# Mutations in an antibody Fv directed at a bacterial Rieske domain-containing protein

Target sequence: MSQRIKMCQVNELPAGRVVEKRIMARRVAVFNDRGTFYAIESDCKHMKASLAAGEVAEGVVTCRWHQWKYDLRTGECLGRPGMRLRTYPVEIVDDTIILVV

Starting Fv: VH: EVQLQESGPSLVKPSQTLSLTCSVTGDSITSTEWSWIRKFPGNKLEYMGYINQAGSTNYHPSLKSRISITRDTSKNQYYLQLNSVTTEDTATYYCARVGLSYWGQGTSVTVSS VL: DIVLTQSPATLSVTPGDSVSLSCRASQSIDIHLHWYQQKSHESPRLLIKYISTRESGIPSRFSGSGSGTDFTLSINSVETEDFGMYFCQQSRNLPYTFGGGTKLEIK

Modelled complex:
Amino acid sequence: MSQRIKMCQVNELPAGRVVEKRIMARRVAVFNDRGTFYAIESDCKHMKASLAAGEVAEGVVTCRWHQWKYDLRTGECLGRPGMRLRTYPVEIVDDTIILVV
Amino acid sequence: EVQLQESGPSLVKPSQTLSLTCSVTGDSITSTEWSWIRKFPGNKLEYMGYINQAGSTNYHPSLKSRISITRDTSKNQYYLQLNSVTTEDTATYYCARVGLSYWGQGTSVTVSS
Amino acid sequence: DIVLTQSPATLSVTPGDSVSLSCRASQSIDIHLHWYQQKSHESPRLLIKYISTRESGIPSRFSGSGSGTDFTLSINSVETEDFGMYFCQQSRNLPYTFGGGTKLEIK
């Protein structure tokens, strides 16, 4: 059974913004990239820097510390097979951004 | 696994509206971005546009006056409507999931009198 | 619109040959270049995303390289199942655009 977690309202997360919450032992960030929302674990696999502080460009987030890049859609680390962040479905219900865990 | 299947007429007359359906299984159409792409005779591919989680759309500028992408979340389907077609709209039409990693099988549409 | 120019238009090879397919962008697209294969009577299949990252299930004989405006898809030791069309696609700017394709065919 999946759990559904309210992250914020759509109007609280305009394009180019990010919201991050701690969900149990993990940090999870939701990015608005050109009007499409993506949710991934926000701890970079390299040194656990927050990806919420990273640069986002067209479906890719770049960790600010060592420039590791992740596909926001799949969590894959670009160029590093087998290194993947957990991703989460994001749904919009009554202007509320819902994380599906 | 995610599966997409296009459906609709294979023949449409000029000046009419082309209407296609993409049926999605294995994922929710409100969870991400969903696209339409077409391939013309001669192997030219054109990205037509998308609909995202919020129901917002983005369209290729050359199609903007004639295209509509909509959805029915209760049926887990999204739709392409292309108005005022000409023979130059003859193509194979594909639906695809965000990042173009999953494609439908394609549906061939001929525009002819 | 960003124009992607693929060359050659057709590449005739014998299985076992190694080949390179070119894609050039009309302006910088950073890392946002992707490669697709389309065999006869099939839908396009994503091979490589973001220049060089292979999609899951894609054989290691496929590799991508390049930067900015010049990109290459390499196939090391072509197999008979590799014949078909190859397209590059950019996702840097809307509208997303595809190259005109390279046909890989048996000599």

The site spans target residues D33 to Y38, A57 to V60 and much of K69 to G79, with V10, V90 and I92 alongside. All structures and outcomes here come from computation, and no affinity has been measured. Numbering is sequential along each chain. Each round mutates the template, the best design so far, and only an improved variant replaces it.

## Round 1. Light position 91

The mutation is S to D at light position 91, where the CDR-L3 serine only grazes target R34 and E58. When introduced into this binder, it is predicted to impair binding.

D91 forms a salt bridge with target R73 and a backbone hydrogen bond to target R34. These gains do not explain the loss, though placing a carboxylate near target E58 may be costly.

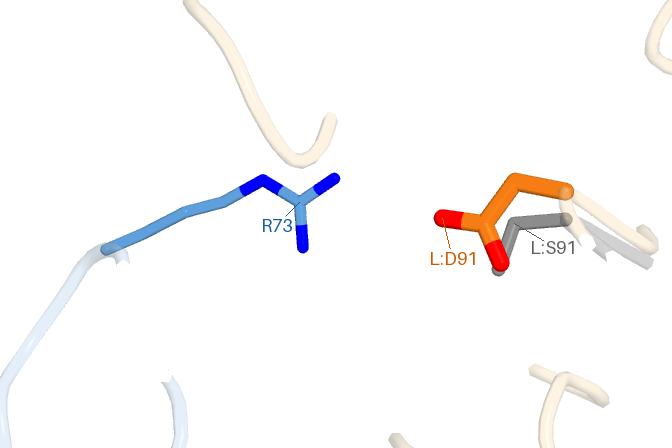
S to D at light position 91 with target R73, showing the old side chain in gray, the new in orange and the target in blue. In every panel, a dashed line is a polar contact in that particular model; the description keeps to bonds found in a majority of the models.

## Round 2. Light position 96

Light Y96, in CDR-L3, hydrogen-bonds to target R34. The change is Y to F at position 96, and the predicted hold is neither tighter nor looser.

F96 rests against target R34, suggesting that ring contact can stand in for the hydroxyl's bond. The template keeps tyrosine.

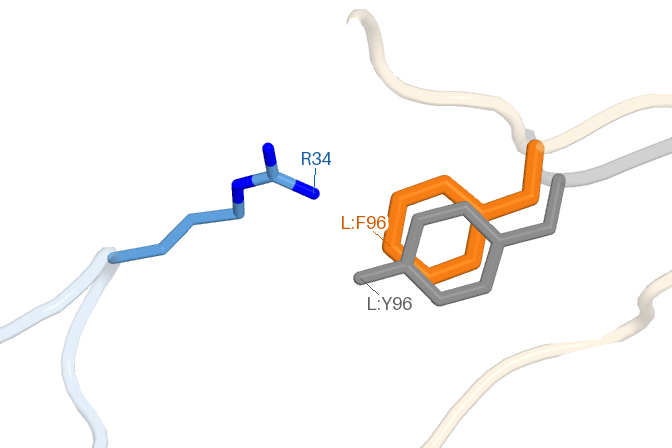
Y to F at light position 96, with target R34.

## Round 3. Light position 50

Light Y50, in CDR-L2, lies against target V60 and L78 and hydrogen-bonds to target R73 and the E58 backbone. For Y to N at position 50, the predicted outcome is a large loss of affinity.

The variant cannot be placed reliably on the target. Asparagine probably lacks the reach and nonpolar surface to replace the ring.

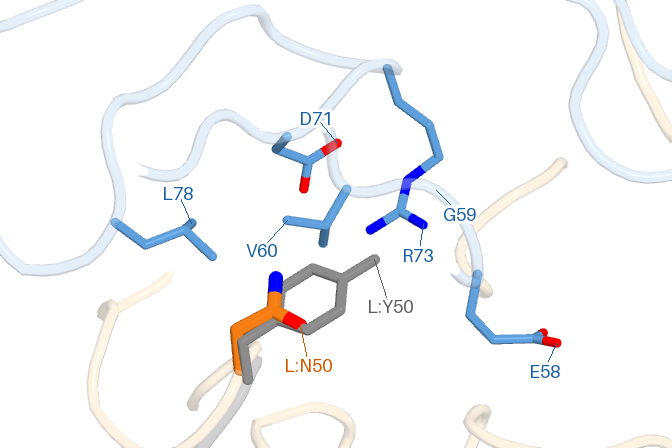
Y to N at light position 50, with target E58, V60, R73 and L78.

## Round 4. Heavy position 99

Heavy G99, in CDR-H3, brushes target R73. Once G to S at position 99 is made, the binder is expected to grip more loosely than the template.

S99 makes the same marginal contact, so the interface offers no clear explanation. The loop may need glycine's conformational freedom.

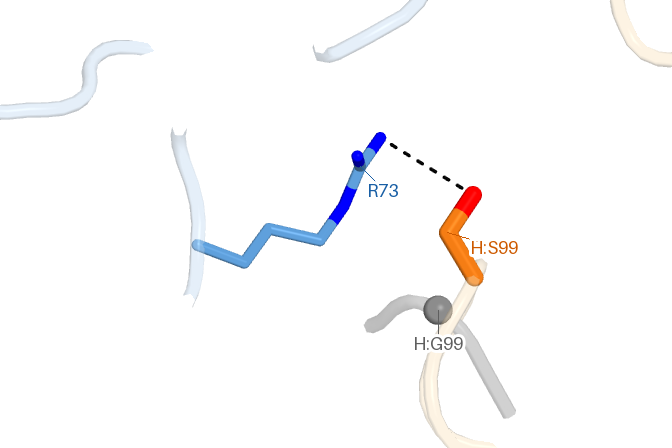
G to S at heavy position 99, with target R73.

## Round 5. Light position 55

The mutation is E to F at light position 55, where the CDR-L2 glutamate sits close to target E76. The variant outperforms the template in predicted binding and replaces it.

F55 has no persistent contact with the target. The benefit therefore probably comes from removing repulsion between two carboxylates.

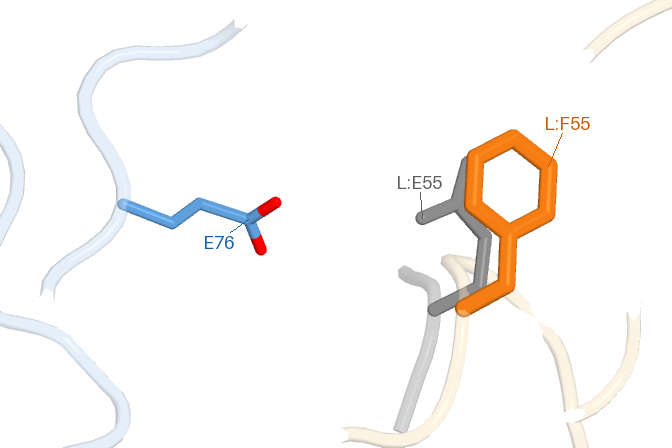
E to F at light position 55, with target E76.

## Round 6. Heavy position 54

Heavy A54, in CDR-H2, touches target I92. When introduced, A to I at position 54 improves predicted binding and is carried forward.

I54 lies against target G35, and their backbones hydrogen-bond. Heavy E33 trades its hydrogen bond to target T36 for a salt bridge with target R34, while heavy N52 switches from the target's G35 backbone to that of R34. The larger side chain may help by reseating this region.

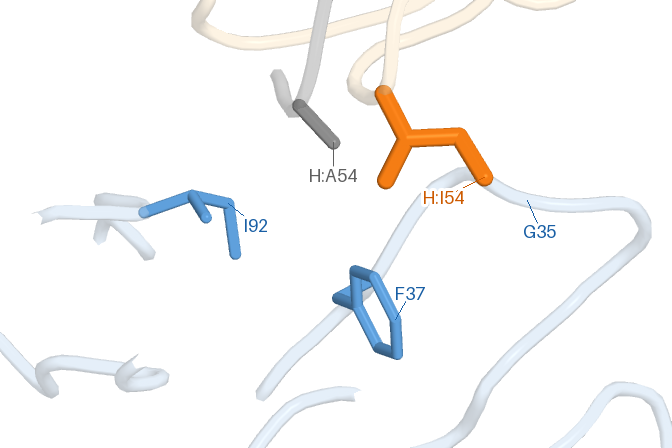
A to I at heavy position 54, with target G35, F37 and I92.

## Round 7. Heavy position 33

The change is E to I at heavy position 33, the CDR-H1 residue now paired with target R34. The predicted hold is much looser.

No dependable binding arrangement emerges. A likely reason is that, in this template, target R34 is left without an acidic partner.

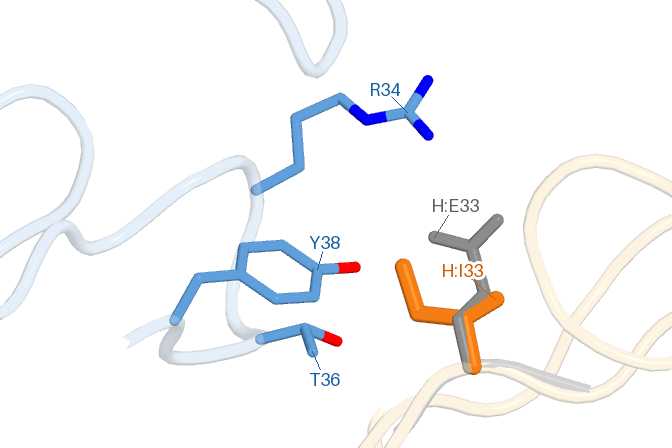
E to I at heavy position 33, overlaid on the template's pose, with target R34, T36 and Y38.

## Round 8. Heavy position 98

Heavy V98, in CDR-H3, leans on target R73. For V to D at position 98, the prediction is a loss of affinity.

D98 gains a salt bridge with target R73 and a hydrogen bond to target Y38, but heavy E33 leaves target R34 for T36. Losing that ion pair may outweigh the gains, and the two nearby binder acids may interfere with each other.

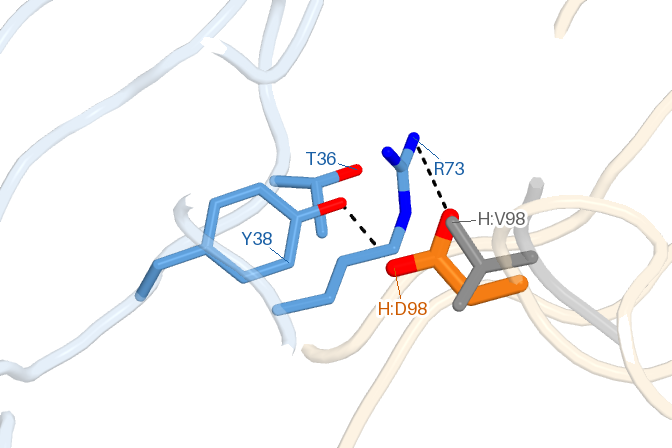
V to D at heavy position 98, with target T36, Y38 and R73.

## Round 9. Light position 50

In this template, light Y50 covers target V60 and L78 and hydrogen-bonds to the target's E58 backbone. Once Y to A at position 50 is made, the binder is expected to grip far more loosely.

As with asparagine, the modelled placement is unreliable. A methyl group presumably leaves the hydrophobic patch uncovered.

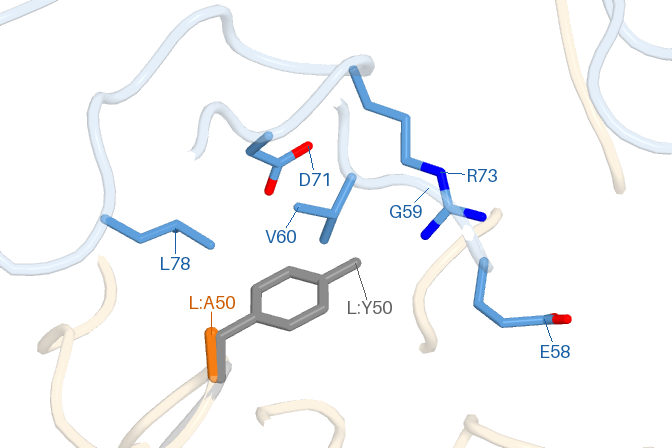
Y to A at light position 50, overlaid on the template's pose, with target E58, V60, R73 and L78.

## Round 10. Heavy position 33

The mutation is E to Q at heavy position 33, whose glutamate forms the salt bridge with target R34. Predicted binding falls far below the template's.

Q33 hydrogen-bonds to target T36 instead, and heavy N52 returns to the target's G35 backbone. Glutamine nearly matches glutamate in shape, which points to the charge as important in this template.

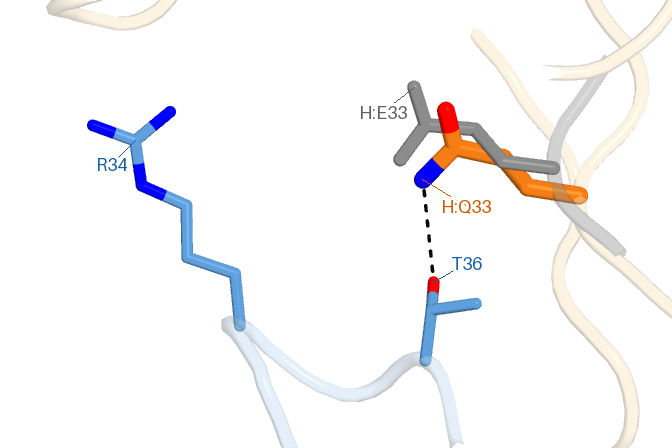
E to Q at heavy position 33, with target R34 and T36.

## Round 11. Heavy positions 53, 54 and 98

Three heavy mutations are combined: Q to A at position 53, I to G at position 54 and V to D at position 98. Q53, in CDR-H2, contacts target T36 and I92 and hydrogen-bonds to the target's F37 and V90 backbones. I54 touches target G35, and V98 touches target R73. Together, the mutations are predicted to impair binding severely.

A53 retains only contact with target T36, G54 scarcely reaches target G35, and D98 again engages target Y38 and R73. The stripped CDR-H2 plausibly adds to the cost seen with D98 alone, but the individual shares are unresolved.

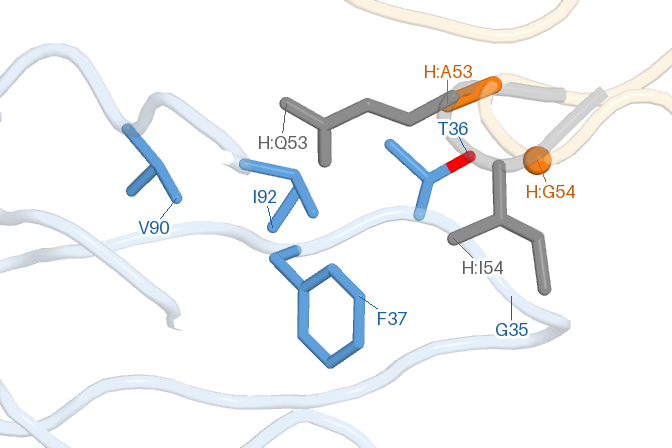
Q to A at heavy position 53 and I to G at heavy position 54, with target G35, T36, F37, V90 and I92.

## Round 12. Heavy positions 33 and 98, light position 32

The changes are E to I at heavy position 33, V to D at heavy position 98 and H to F at light position 32. E33 pairs with target R34, V98 meets target R73, and H32, in CDR-L1, touches target E58 and V60. The predicted hold is tighter, and all three enter the template.

D98 now bridges both target R34 and R73 and hydrogen-bonds to target Y38, despite lying near target D33. I33 nestles against target R34 and T36, and F32 against target A57 and E58.

Each heavy mutation was unfavorable alone. Together they may be complementary, with D98 supplying the charge that I33 removes. F32 is not tested separately, so the credit belongs to the set.

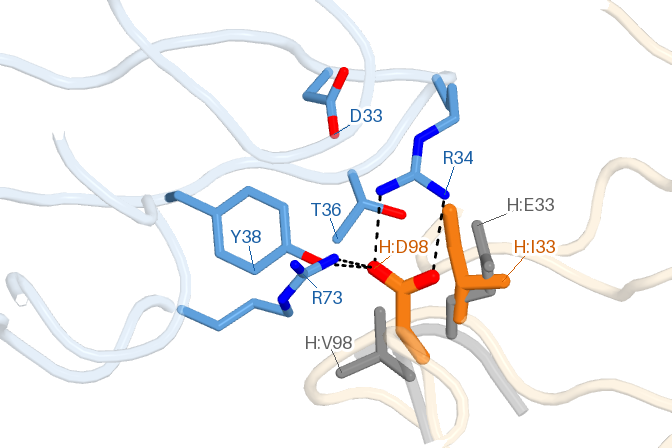
V to D at heavy position 98 and E to I at heavy position 33, with target D33, R34, T36, Y38 and R73.

## Round 13. Heavy position 52

Heavy N52, in CDR-H2, touches target G35 and hydrogen-bonds to the target's R34 backbone. For N to L at position 52, a large loss of affinity is predicted.

L52 keeps only the contact with target G35. Heavy T32 also loses its bond to target Y38, and heavy I33 its contact with target R34. The amide probably helps align the neighboring loops.

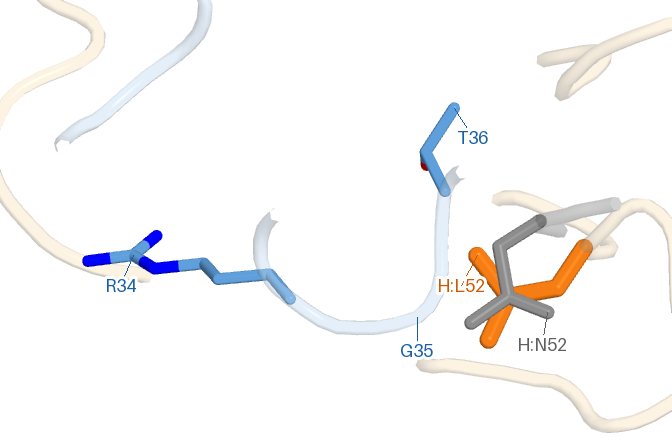
N to L at heavy position 52, with target R34, G35 and T36.

## Round 14. Heavy position 53

Heavy Q53 reaches target T36, F37, V90 and I92. Once Q to A at position 53 is made alone, the expected grip is looser.

A53 still touches target T36 and hydrogen-bonds to it through its backbone, but loses the other partners. Glutamine's length and amide seem needed to reach the target's F37 and V90 backbones.

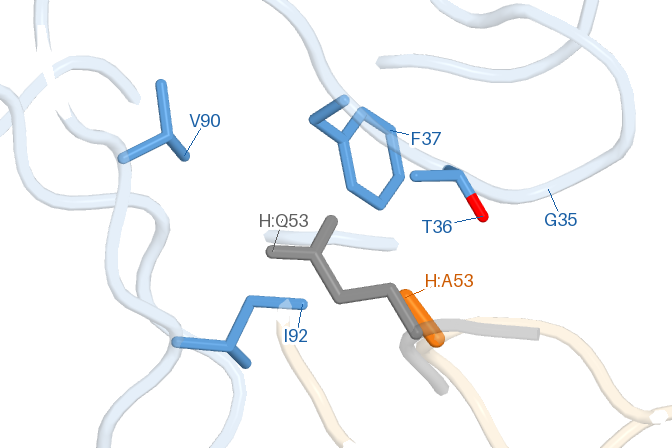
Q to A at heavy position 53, with target T36, F37, V90 and I92.

## Round 15. Heavy position 54

The mutation is I to L at heavy position 54, which now only skims target V10, G35 and F37. Predicted binding parallels the template's, and isoleucine stays.

L54 sits more closely against all three, without evident benefit. Either bulky aliphatic side chain appears to suffice.

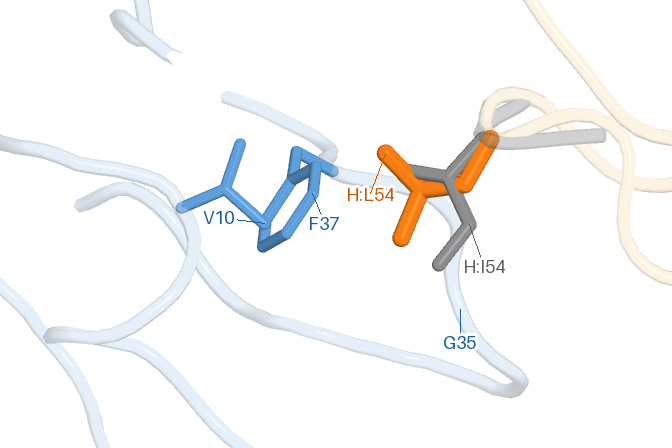
I to L at heavy position 54, with target V10, G35 and F37.

## Round 16. Light position 50

Light Y50 spans target V60 and L78, with hydrogen bonds to target R73 and the E58 backbone. When introduced, Y to R at position 50 greatly impairs predicted binding.

R50 touches target V60 and pairs with target D71, but tyrosine's other contacts vanish. Heavy R97 and light K49 also end up near the like-charged target R73. The new salt bridge apparently cannot offset these costs.

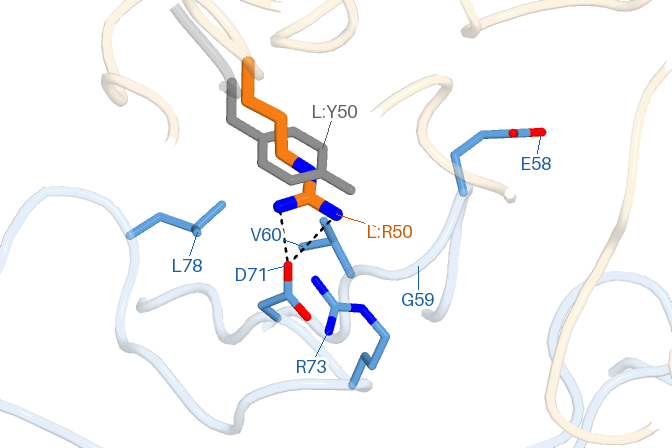
Y to R at light position 50, with target E58, V60, D71, R73 and L78.

## Round 17. Light positions 50, 53 and 92

The light-chain changes are Y to I at position 50, T to H at position 53 and R to S at position 92. Y50 has the contacts just described, T53 (CDR-L2) touches target L78 and hydrogen-bonds to the target's G79 backbone, and R92 (CDR-L3) grazes target E58. The predicted hold is much looser.

H53 and S92 preserve their predecessors' contacts. I50 covers target V60 and L78 but forms neither of tyrosine's hydrogen bonds. Earlier rounds make position 50 the likeliest cause, although it is not isolated here.

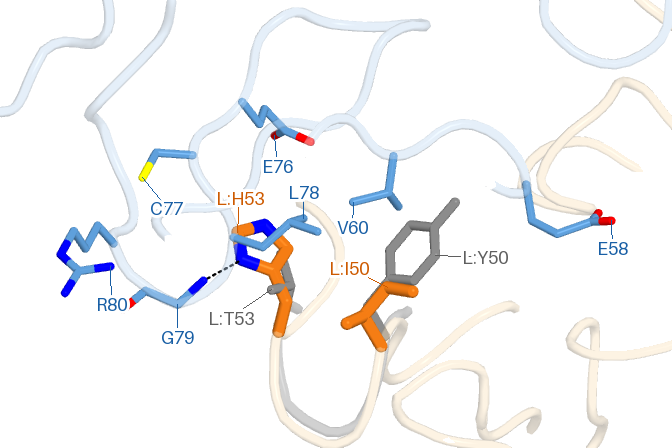
Y to I at light position 50 and T to H at light position 53, with target E58, V60, L78 and G79.

## The best design

The round 12 variant is the best overall, with a confidently modelled interface and far better predicted binding than the start. It carries heavy I33, I54 and D98, and light F32 and F55.

Final Fv: VH: EVQLQESGPSLVKPSQTLSLTCSVTGDSITSTIWSWIRKFPGNKLEYMGYINQIGSTNYHPSLKSRISITRDTSKNQYYLQLNSVTTEDTATYYCARDGLSYWGQGTSVTVSS VL: DIVLTQSPATLSVTPGDSVSLSCRASQSIDIFLHWYQQKSHESPRLLIKYISTRFSGIPSRFSGSGSGTDFTLSINSVETEDFGMYFCQQSRNLPYTFGGGTKLEIK

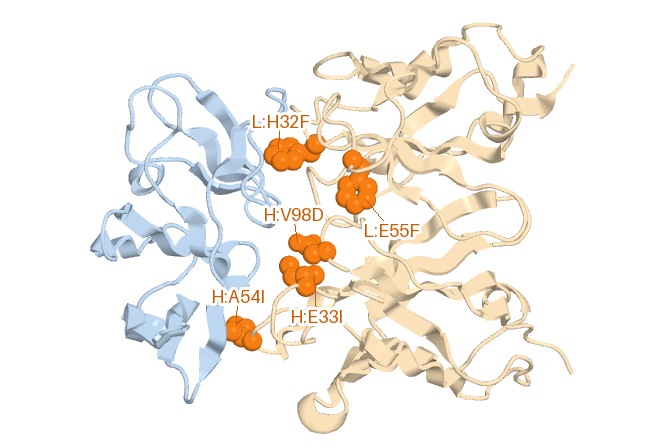
The final complex, with the target in pale blue, the binder in pale orange and side chains that differ from the start as orange spheres.

## What the target asks of a binder

The predictions favor tyrosine at light 50, combining a ring over target V60 and L78 with hydrogen bonds to target E58 and R73. They favor amides at heavy 52 and 53 to bind the target's backbone, a bulky aliphatic residue at heavy 54, glycine over serine at heavy 99, and either tyrosine or phenylalanine at light 96. Light K49 pairs with target D71 and E76, though it is never varied.

Target R34 appears to want an acidic partner. The best arrangement supplies it from heavy D98, which also reaches target R73, alongside heavy I33 and light F32.

The predictions disfavor acids at light 55 and 91, acids at both heavy 33 and 98, and removing the heavy 33 charge without a replacement. A new salt bridge alone does not signal improvement, since several variants gain one and still lose predicted affinity.